Researcher: The target is a tail fiber assembly protein from Enterobacterales, possibly just one domain of it: MKLTDENKRKPVITLHSIMEGSSSITQVFYDEDGDWQFFDSEIISETDYMVVGVNQIISVDNSLLFLPDMSLGEKVQRTSKSGGWEKF

The starting binder is a nanobody, numbered sequentially rather than by an antibody scheme: QVQLQESGGGLVQPGGSLRLSCAASGSTSTIRSIGWYRQVPGKERELVATIWRTGIRAFADSARGRFTISRGNAKNTVYLQMNNLKPEDTAVYYCWSSVRLEGYSETWGQGTQVTVSS

Here is the predicted structure of the unmutated complex.
């Protein structure tokens, strides 16, 4: 699945710190249920979870256009916003 | 197929609370997430809150800290508890679900009006 092929309104999981710009996306999950998660590799407090649409997360970080095609249960990471995505 | 039925909308004063319910019926084992959108006339529907099959709960920025989302004991009912309501929260609230059977699809409830006014 390519993120860019998803419905623009589909809810995705991210963090308040990512959406406000104090952190950056370094981990992306396409889980077994076909849901997307975008995290910064930090320990997550339950109160940090934020829901946005697919178009909103791409708007915050357009490097997500370079995500690989992901199968269910796959996850990728990078060391920085300018780094390449690597399966893990 | 999945059907969604909202209830619990109404008129409430600023600062008040309201509890919305969404009952899912039909092929409910195909549901992956259930959540809420809201729509003000003339604007696009906006995300409010979602609960995923995994149990993760997340909120849009406008709802953060004021709203909570939970599942009922039967797991096919989802509640949106709205506290400290403001006039800006006035909208039609729609229950929404993501469904996976032979691909992704979504279904919507009919909507329930929430009005926050003195």
């Amino acid at each position: 699945m390519k993120l860019t092929d998803e419905n623009k309104r589909k809810p995705v999981i991210t963090l308040h710190s990512i959406m406000e710009g104090s952190s950056s996306i370094t981990q992306v999950f396409y889980d077994e249920d076909g849901d997307w998660q975008f995290f910064d590799s930090e320990i997550i407090s339950e109160t940090d979870y934020m829901v946005v649409g697919v178009n909103q997360i791409i708007s915050v970080d357009n490097s997500l256009l370079f995500l690989p095609d992901m199968s269910l249960g796959e996850k990728v990471q990078r060391t920085s916003k300018s780094g390449g995505w690597e399966k893990f | 197929q999945v059907q969604l039925q909202e209830s619990g909308g109404g008129l409430v004063q600023p600062g008040g609370s309201l509890r919305l319910s969404c009952a899912a019926s039909g092929s409910t084992s195909t549901i992956r997430s259930i959540g809420w959108y809201r729509q003000v006339p003339g604007k696009e529907r906006e995300l409010v809150a979602t609960i995923w099959r995994t149990g993760i709960r997340a909120f849009a920025d406008s709802a953060r800290g004021r709203f909570t989302i939970s599942r009922g004991n039967a797991k096919n009912t989802v509640y949106l508890q709205m506290n400290n309501l403001k006039p800006e929260d006035t909208a039609v609230y729609y229950c929404w679900s993501s469904v996976r059977l032979e691909g992704y699809s979504e279904t919507w409830g009919q909507g329930t009006q929430v009005t926050v006014s003195s």

How does it sit?

Modeller: All structures and effects on binding here are computed, with nothing measured in an experiment. CDR2 lies along a target strand, with a backbone hydrogen bond from binder Phe59 to target Val51. Binder Leu47, Trp52, Ile56, Ala58 and Trp96 cover a largely hydrophobic patch that includes target Pro11, Ile13, Tyr49 and Val51. Around it, binder Arg32 and Arg53 form salt bridges with target Asp33, binder Arg57 with target Glu46, and binder Glu106 with target Arg9.

Researcher: What about I56L+R100E? Binder Ile56 rests against target Ile13 and Tyr49, while Arg100 in CDR3 grazes target Tyr30, Asp33 and Gly34.

Modeller: Predicted binding is reduced, so the starting design remains the incumbent, our best so far. The mutant has no reliable pose. Glutamate near target Asp33 could be repelled, or leucine could fit poorly, and the two cannot be separated.

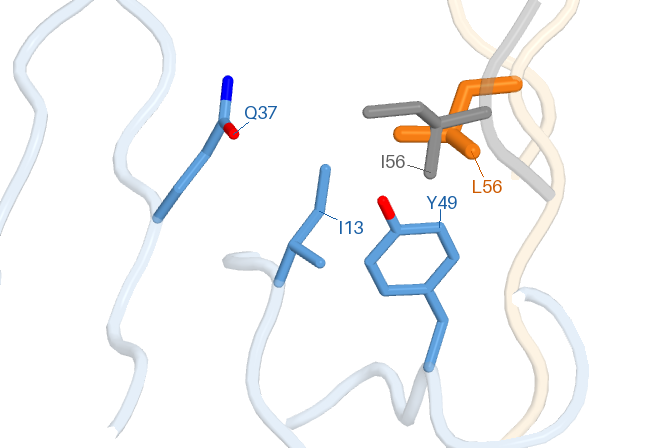
I56L near target Ile13, Gln37 and Tyr49, with the old side chain gray, the new one orange and target residues blue. Only one of the repeated predictions is pictured each time, with dashes for its possible hydrogen bonds; the text follows the consensus of the predictions, so the two can differ.

Researcher: And R32T+R53G, replacing the CDR1 and CDR2 arginines that pair with target Asp33?

Modeller: The pair reduces predicted binding and is dropped. Thr32 still touches Asp33, but Gly53 makes no consistent contact, and both salt bridges vanish. Leaving that aspartate without a positive partner is the likely cost.

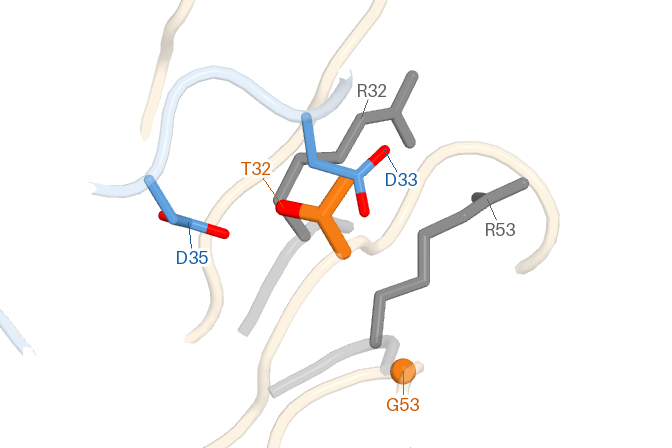
R32T+R53G beside target Asp33 and Asp35.

Researcher: F59Y adds a hydroxyl to the CDR2 residue whose backbone bonds to target Val51. What follows?

Modeller: Predicted binding is improved, and this mutant becomes the incumbent. Tyr59 makes the same backbone bond and nothing new, so the contacts do not explain the gain.

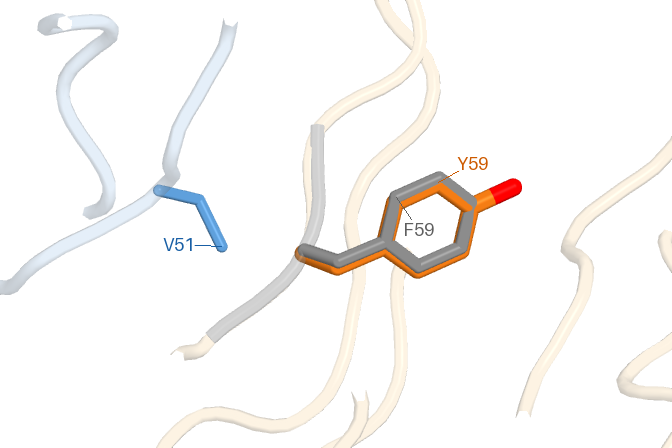
F59Y beside target Val51.

Researcher: Binder Arg32 lies against target Asp33 and pairs with its charge. What does R32F do?

Modeller: It greatly reduces predicted binding, and Arg32 stays. No dependable pose emerges. A bulky, uncharged ring cannot form the salt bridge and is presumably a poor neighbour for this acidic loop.

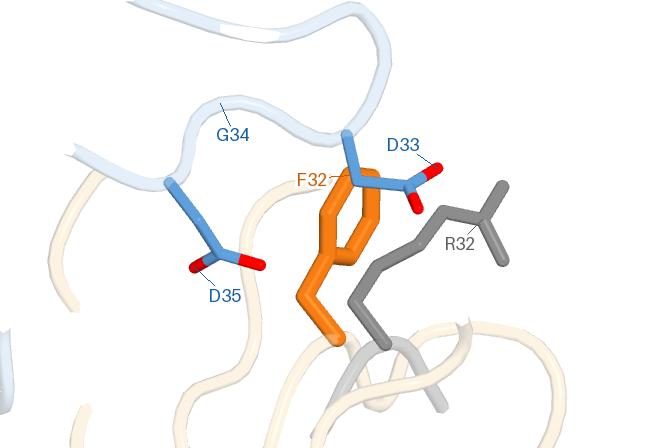
R32F near target Asp33, Gly34 and Asp35.

Researcher: How does Y59I fare, at the backbone link to target Val51?

Modeller: Predicted binding is sharply reduced, so Tyr59 is retained. The mutant's placement is uncertain. Isoleucine branches at the beta carbon, right next to the backbone, and may disturb the local shape that presents this link.

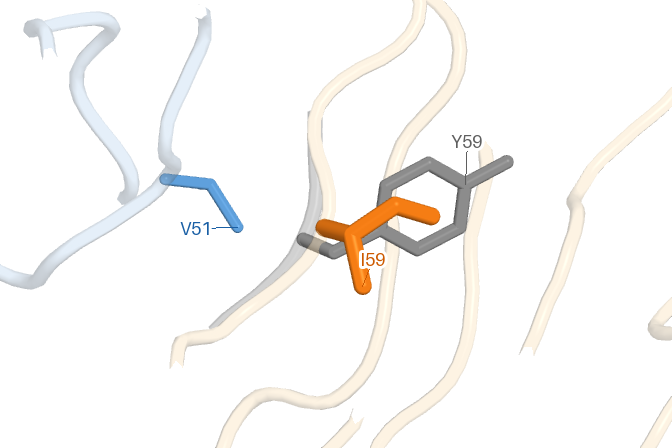
Y59I beside target Val51.

Researcher: Consider R53N+I56L. Binder Arg53 pairs with target Asp33, and Ile56 contacts target Ile13 and Tyr49.

Modeller: Here predicted binding is greatly reduced, and neither mutation is kept. The pose is unreliable. Asparagine lacks the charge for a salt bridge, and both mutants containing Leu56 lack a clear pose, so either change could be responsible.

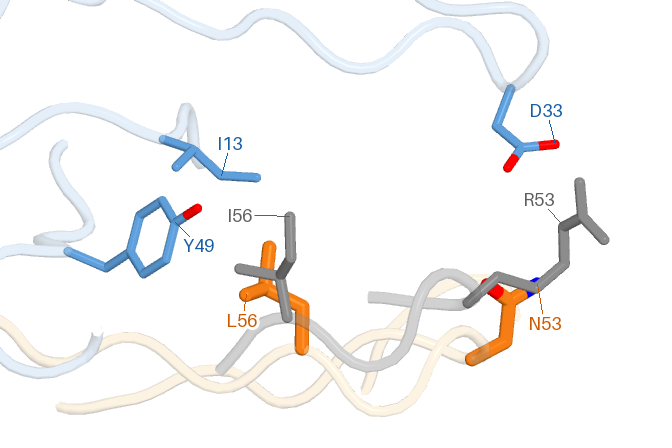
I56L+R53N near target Ile13, Asp33 and Tyr49.

Researcher: What of W52F+Y59L? Trp52 in CDR2 covers target Pro11, Val12, Ile13, Asp35 and Val51, and Tyr59 supplies the backbone bond to Val51.

Modeller: Together they improve predicted binding, giving a new incumbent. Phe52 keeps those contacts except Val12, Leu59 keeps the backbone bond, and binder Ser33 gains a hydrogen bond to target Asp35. The smaller ring may let the neighbouring loop settle closer, though neither mutation can be credited alone.

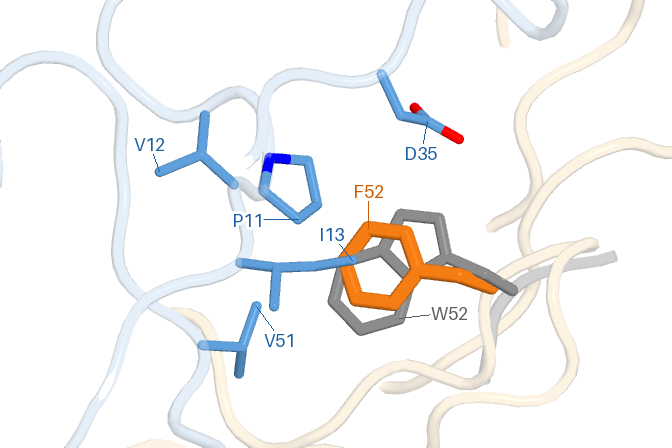
W52F with target Pro11, Val12, Ile13, Asp35 and Val51.

Researcher: In CDR3, Trp96 sits on target Pro11, and Arg100 brushes target Glu32, Asp33, Gly34 and Leu72. What happens with W96F+R100K?

Modeller: Predicted binding is reduced by a wide margin, and the incumbent stands. Phe96 still meets Pro11, but Lys100 only skims Leu72. Binder Arg32 gains a hydrogen bond to the target Asp33 backbone, while binder Ser33 loses its bond to target Asp35. Thinner cover over the proline or withdrawal from the acidic loop could each matter.

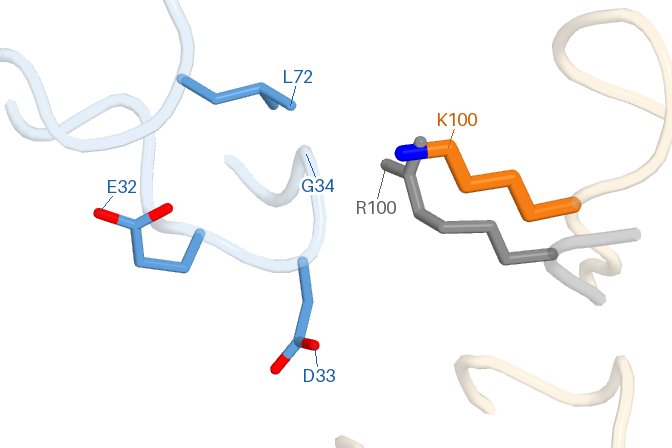
R100K near target Glu32, Asp33, Gly34 and Leu72.

Researcher: Thr50 in CDR2 makes only light contact with target Pro11 and Val51. What about T50V?

Modeller: That improves predicted binding, and Val50 joins the incumbent. It now packs against both residues. Valine is about the size of threonine, with a methyl in place of the hydroxyl, which probably suits these nonpolar neighbours better.

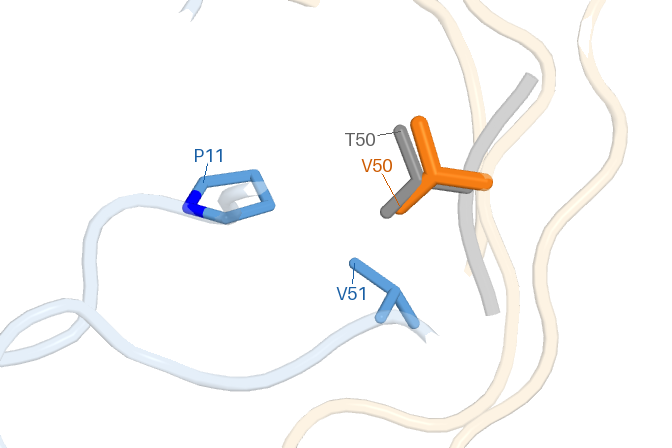
T50V with target Pro11 and Val51.

Researcher: L59I swaps isomers at the residue whose backbone bonds to target Val51. Does it matter?

Modeller: Predicted binding is greatly reduced, and Leu59 stays. The backbone bond survives, so the contacts give no explanation. Isoleucine has now done badly against both tyrosine and leucine, which suggests that beta branching is the difficulty, rather than size.

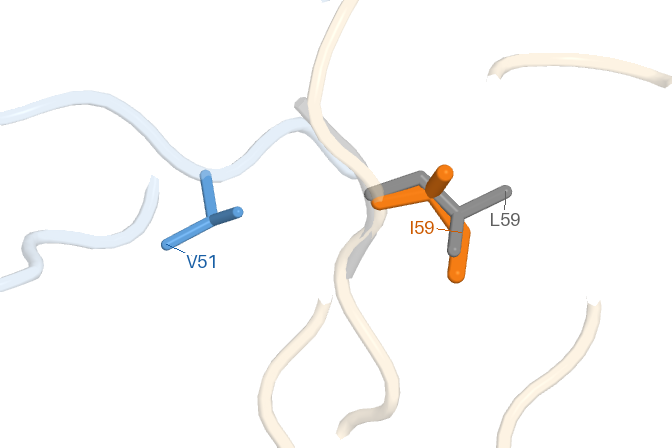
L59I beside target Val51.

Researcher: And L59F+Y104F? Leu59 holds that same bond, and Tyr104 in CDR3 leans on target Lys10.

Modeller: Predicted binding is essentially unchanged, so the incumbent carries on. Phe59 keeps the bond, and Phe104 reaches target Asn7 and Pro11 as well as Lys10. Binder Glu106 gains a salt bridge to target Arg9, but binder Glu44 loses its bridges to target Lys8 and Arg9. Binder Arg32 trades its bridge with target Asp33 for a hydrogen bond to that residue's backbone. Gains and losses may cancel.

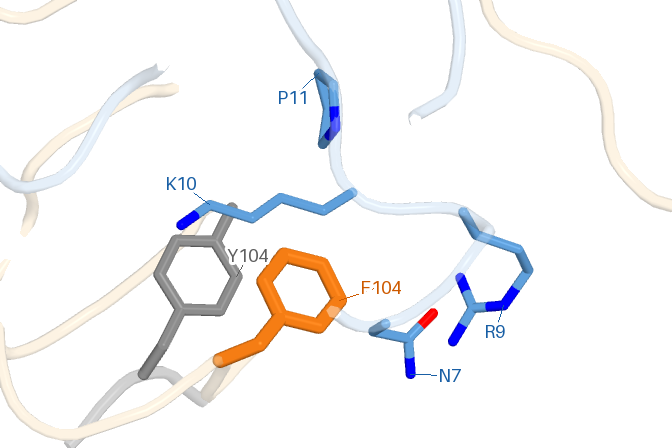
Y104F with target Asn7, Arg9, Lys10 and Pro11, the old binder overlaid on the new pose.

Researcher: What about T54S+Y104F? Thr54 in CDR2 grazes target Asp31 and Gln37, and Tyr104 contacts target Lys10.

Modeller: With this pair predicted binding is improved, and both enter the incumbent. Ser54 lightly touches target Asp31 and Asp33, while Phe104 spreads across target Asn7, Arg9, Lys10 and Pro11. Binder Phe52 picks up target Val12, binder Leu101 settles on target Asp33, and binder Glu106 pairs with target Arg9. Binder Ser33, Tyr37 and Glu44 lose polar links to target Asp35, Arg9 and Lys8, respectively. Broader packing may outweigh those losses, but neither mutation is tested alone.

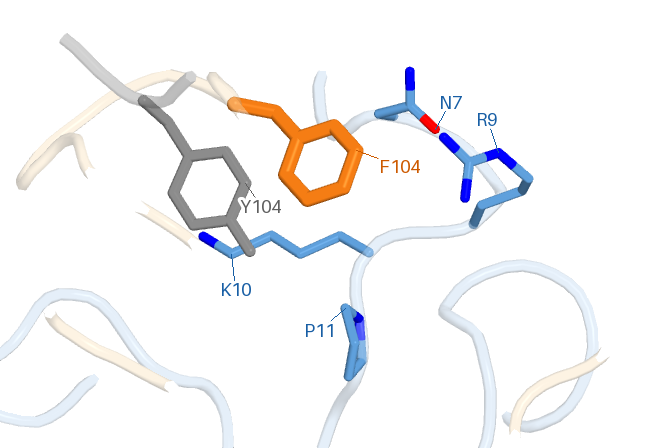
Y104F against target Asn7, Arg9, Lys10 and Pro11, with the old binder superimposed on the new pose.

Researcher: Leu101 in CDR3 now lies against target Asp33 and Leu72. How does L101H compare?

Modeller: It leaves predicted binding about the same and is not adopted. His101 has no persistent contact with the target, which suggests that the leucine's packing contributes little.

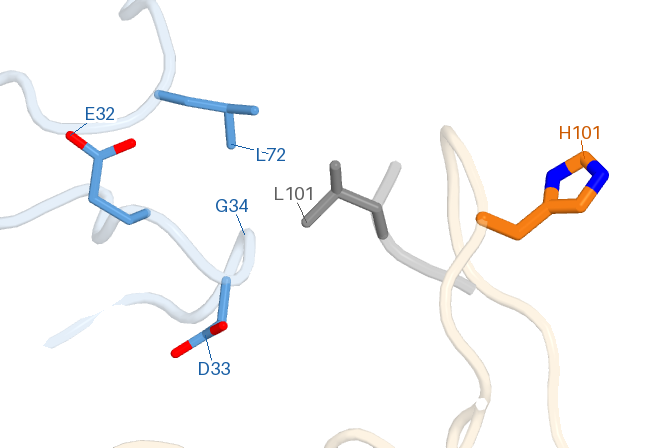
L101H near target Glu32, Asp33, Gly34 and Leu72.

Researcher: Ser33 in CDR1 is just within reach of target Asp35. What does S33K bring?

Modeller: Predicted binding is virtually unchanged, so Ser33 remains. Lys33 forms a salt bridge with Asp35, and binder Glu102 and Gly103 gain hydrogen bonds to target Tyr30 and Lys10. Binder Phe52 loses target Val12, however. Charged groups give up water to pair, so the new bridge may yield little net benefit.

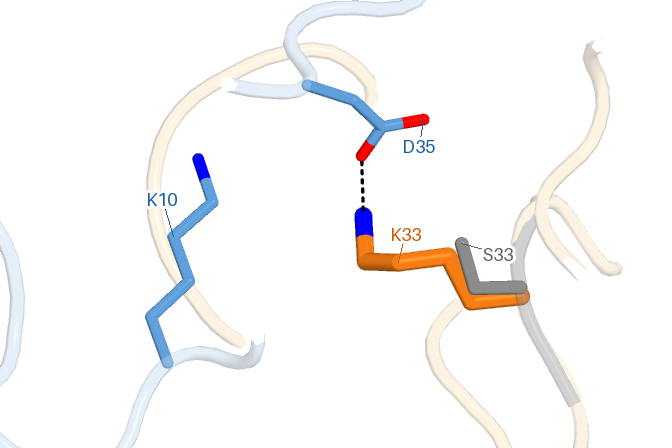
S33K with target Lys10 and Asp35.

Researcher: Take S54R+L59F. Binder Ser54 skims target Asp31 and Asp33, and Leu59 makes the backbone bond to target Val51.

Modeller: Predicted binding is reduced, and the incumbent holds. Arg54 forms salt bridges with both aspartates, Phe59 keeps its bond, and binder Tyr37 regains a hydrogen bond to the target Arg9 backbone. Yet binder Phe52 loses target Val12, and binder Leu101 loses target Asp33. Either larger side chain might shift the fit enough to offset the charge pairing.

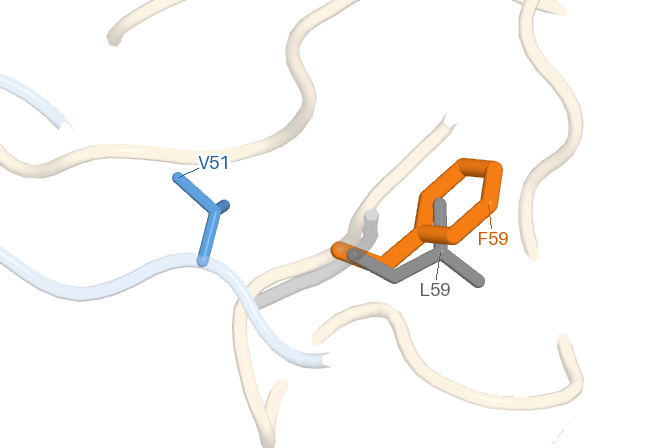
L59F beside target Val51.

Researcher: And F52Y+G103N? Binder Phe52 covers target Pro11, Val12, Ile13, Asp35 and Val51, while Gly103 in CDR3 brushes target Lys10.

Modeller: This mutant reduces predicted binding and is set aside. Tyr52 retains only Ile13 and Asp35, and Asn103 finds no stable partner. Binder Leu101 also leaves target Asp33, and binder Phe104 leaves target Pro11. The hydroxyl may be unwelcome on the hydrophobic patch, or replacing the flexible glycine may reshape CDR3.

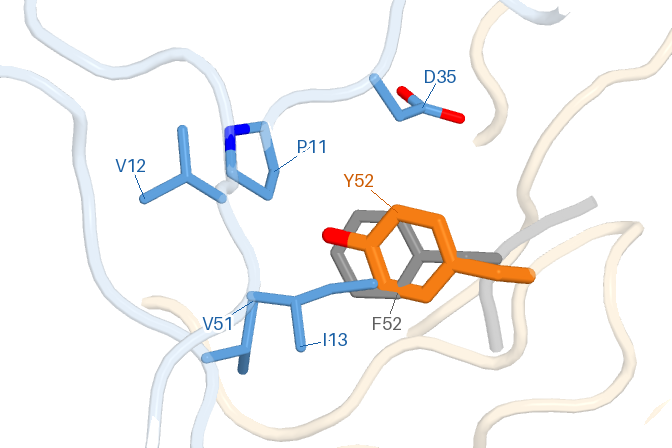
F52Y near target Pro11, Val12, Ile13, Asp35 and Val51.

Researcher: What about S54E+L59F, again changing the serine near target Asp31 and Asp33 and the leucine bonded to target Val51?

Modeller: The result is reduced predicted binding, and neither is carried forward. Glu54 puts negative charge beside both aspartates. Phe59 keeps the backbone bond and binder Tyr37 regains target Arg9, but binder Phe52 again loses target Val12. Repulsion is plausible, yet the mutant with arginine here also loses ground, so bulk at position 54 or the shared Phe59 could be the cause.

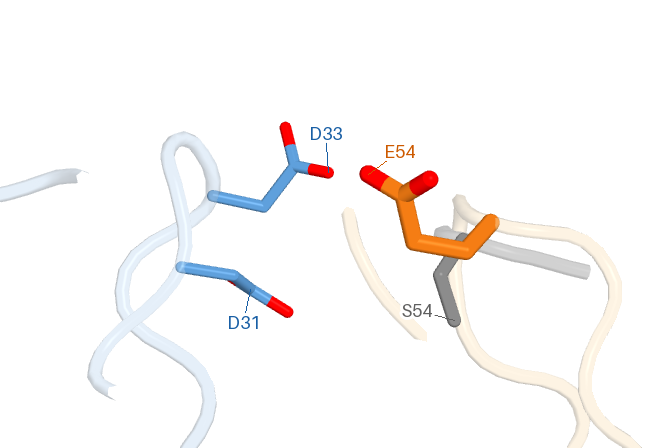
S54E beside target Asp31 and Asp33.

Researcher: Which design is best overall?

Modeller: The incumbent, which differs from the start by T50V+W52F+T54S+F59L+Y104F. Its predicted binding is greatly improved, and its interface is modelled with confidence. Its sequence is: QVQLQESGGGLVQPGGSLRLSCAASGSTSTIRSIGWYRQVPGKERELVAVIFRSGIRALADSARGRFTISRGNAKNTVYLQMNNLKPEDTAVYYCWSSVRLEGFSETWGQGTQVTVSS

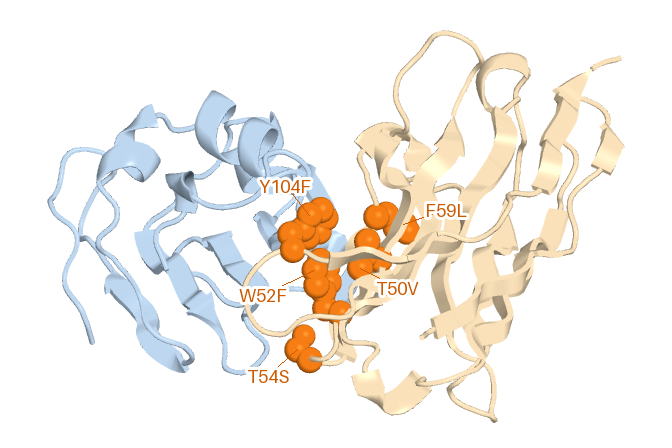
The final complex, with the target pale blue, the binder pale orange and side chains that differ from the start as orange spheres.

Researcher: So what does this target want from a binder?

Modeller: The predictions favor nonpolar cover over target Pro11, Ile13, Tyr49 and Val51, supplied by binder Leu47, Val50, Phe52, Ile56, Ala58 and Trp96. Valine over threonine at 50 is the clearest single lesson. Binder position 59 bonds to target Val51 through its backbone and accepts leucine or an aromatic ring. Binder Phe104 spreads over the target stretch from Asn7 to Pro11, with binder Glu106 pairing with target Arg9. The predictions also favor keeping binder Arg32 and Arg53 by the acidic loop, where Arg53 retains the salt bridge to target Asp33, and a small residue at 54.

They argue against isoleucine at 59 and phenylalanine at 32. Leu56, Phe96, Tyr52 and Asn103 in the binder are suspect too, though each appears only alongside another mutation. Extra salt bridges from binder positions 33 and 54 come with no predicted gain, so close nonpolar fit looks more valuable here than added charge.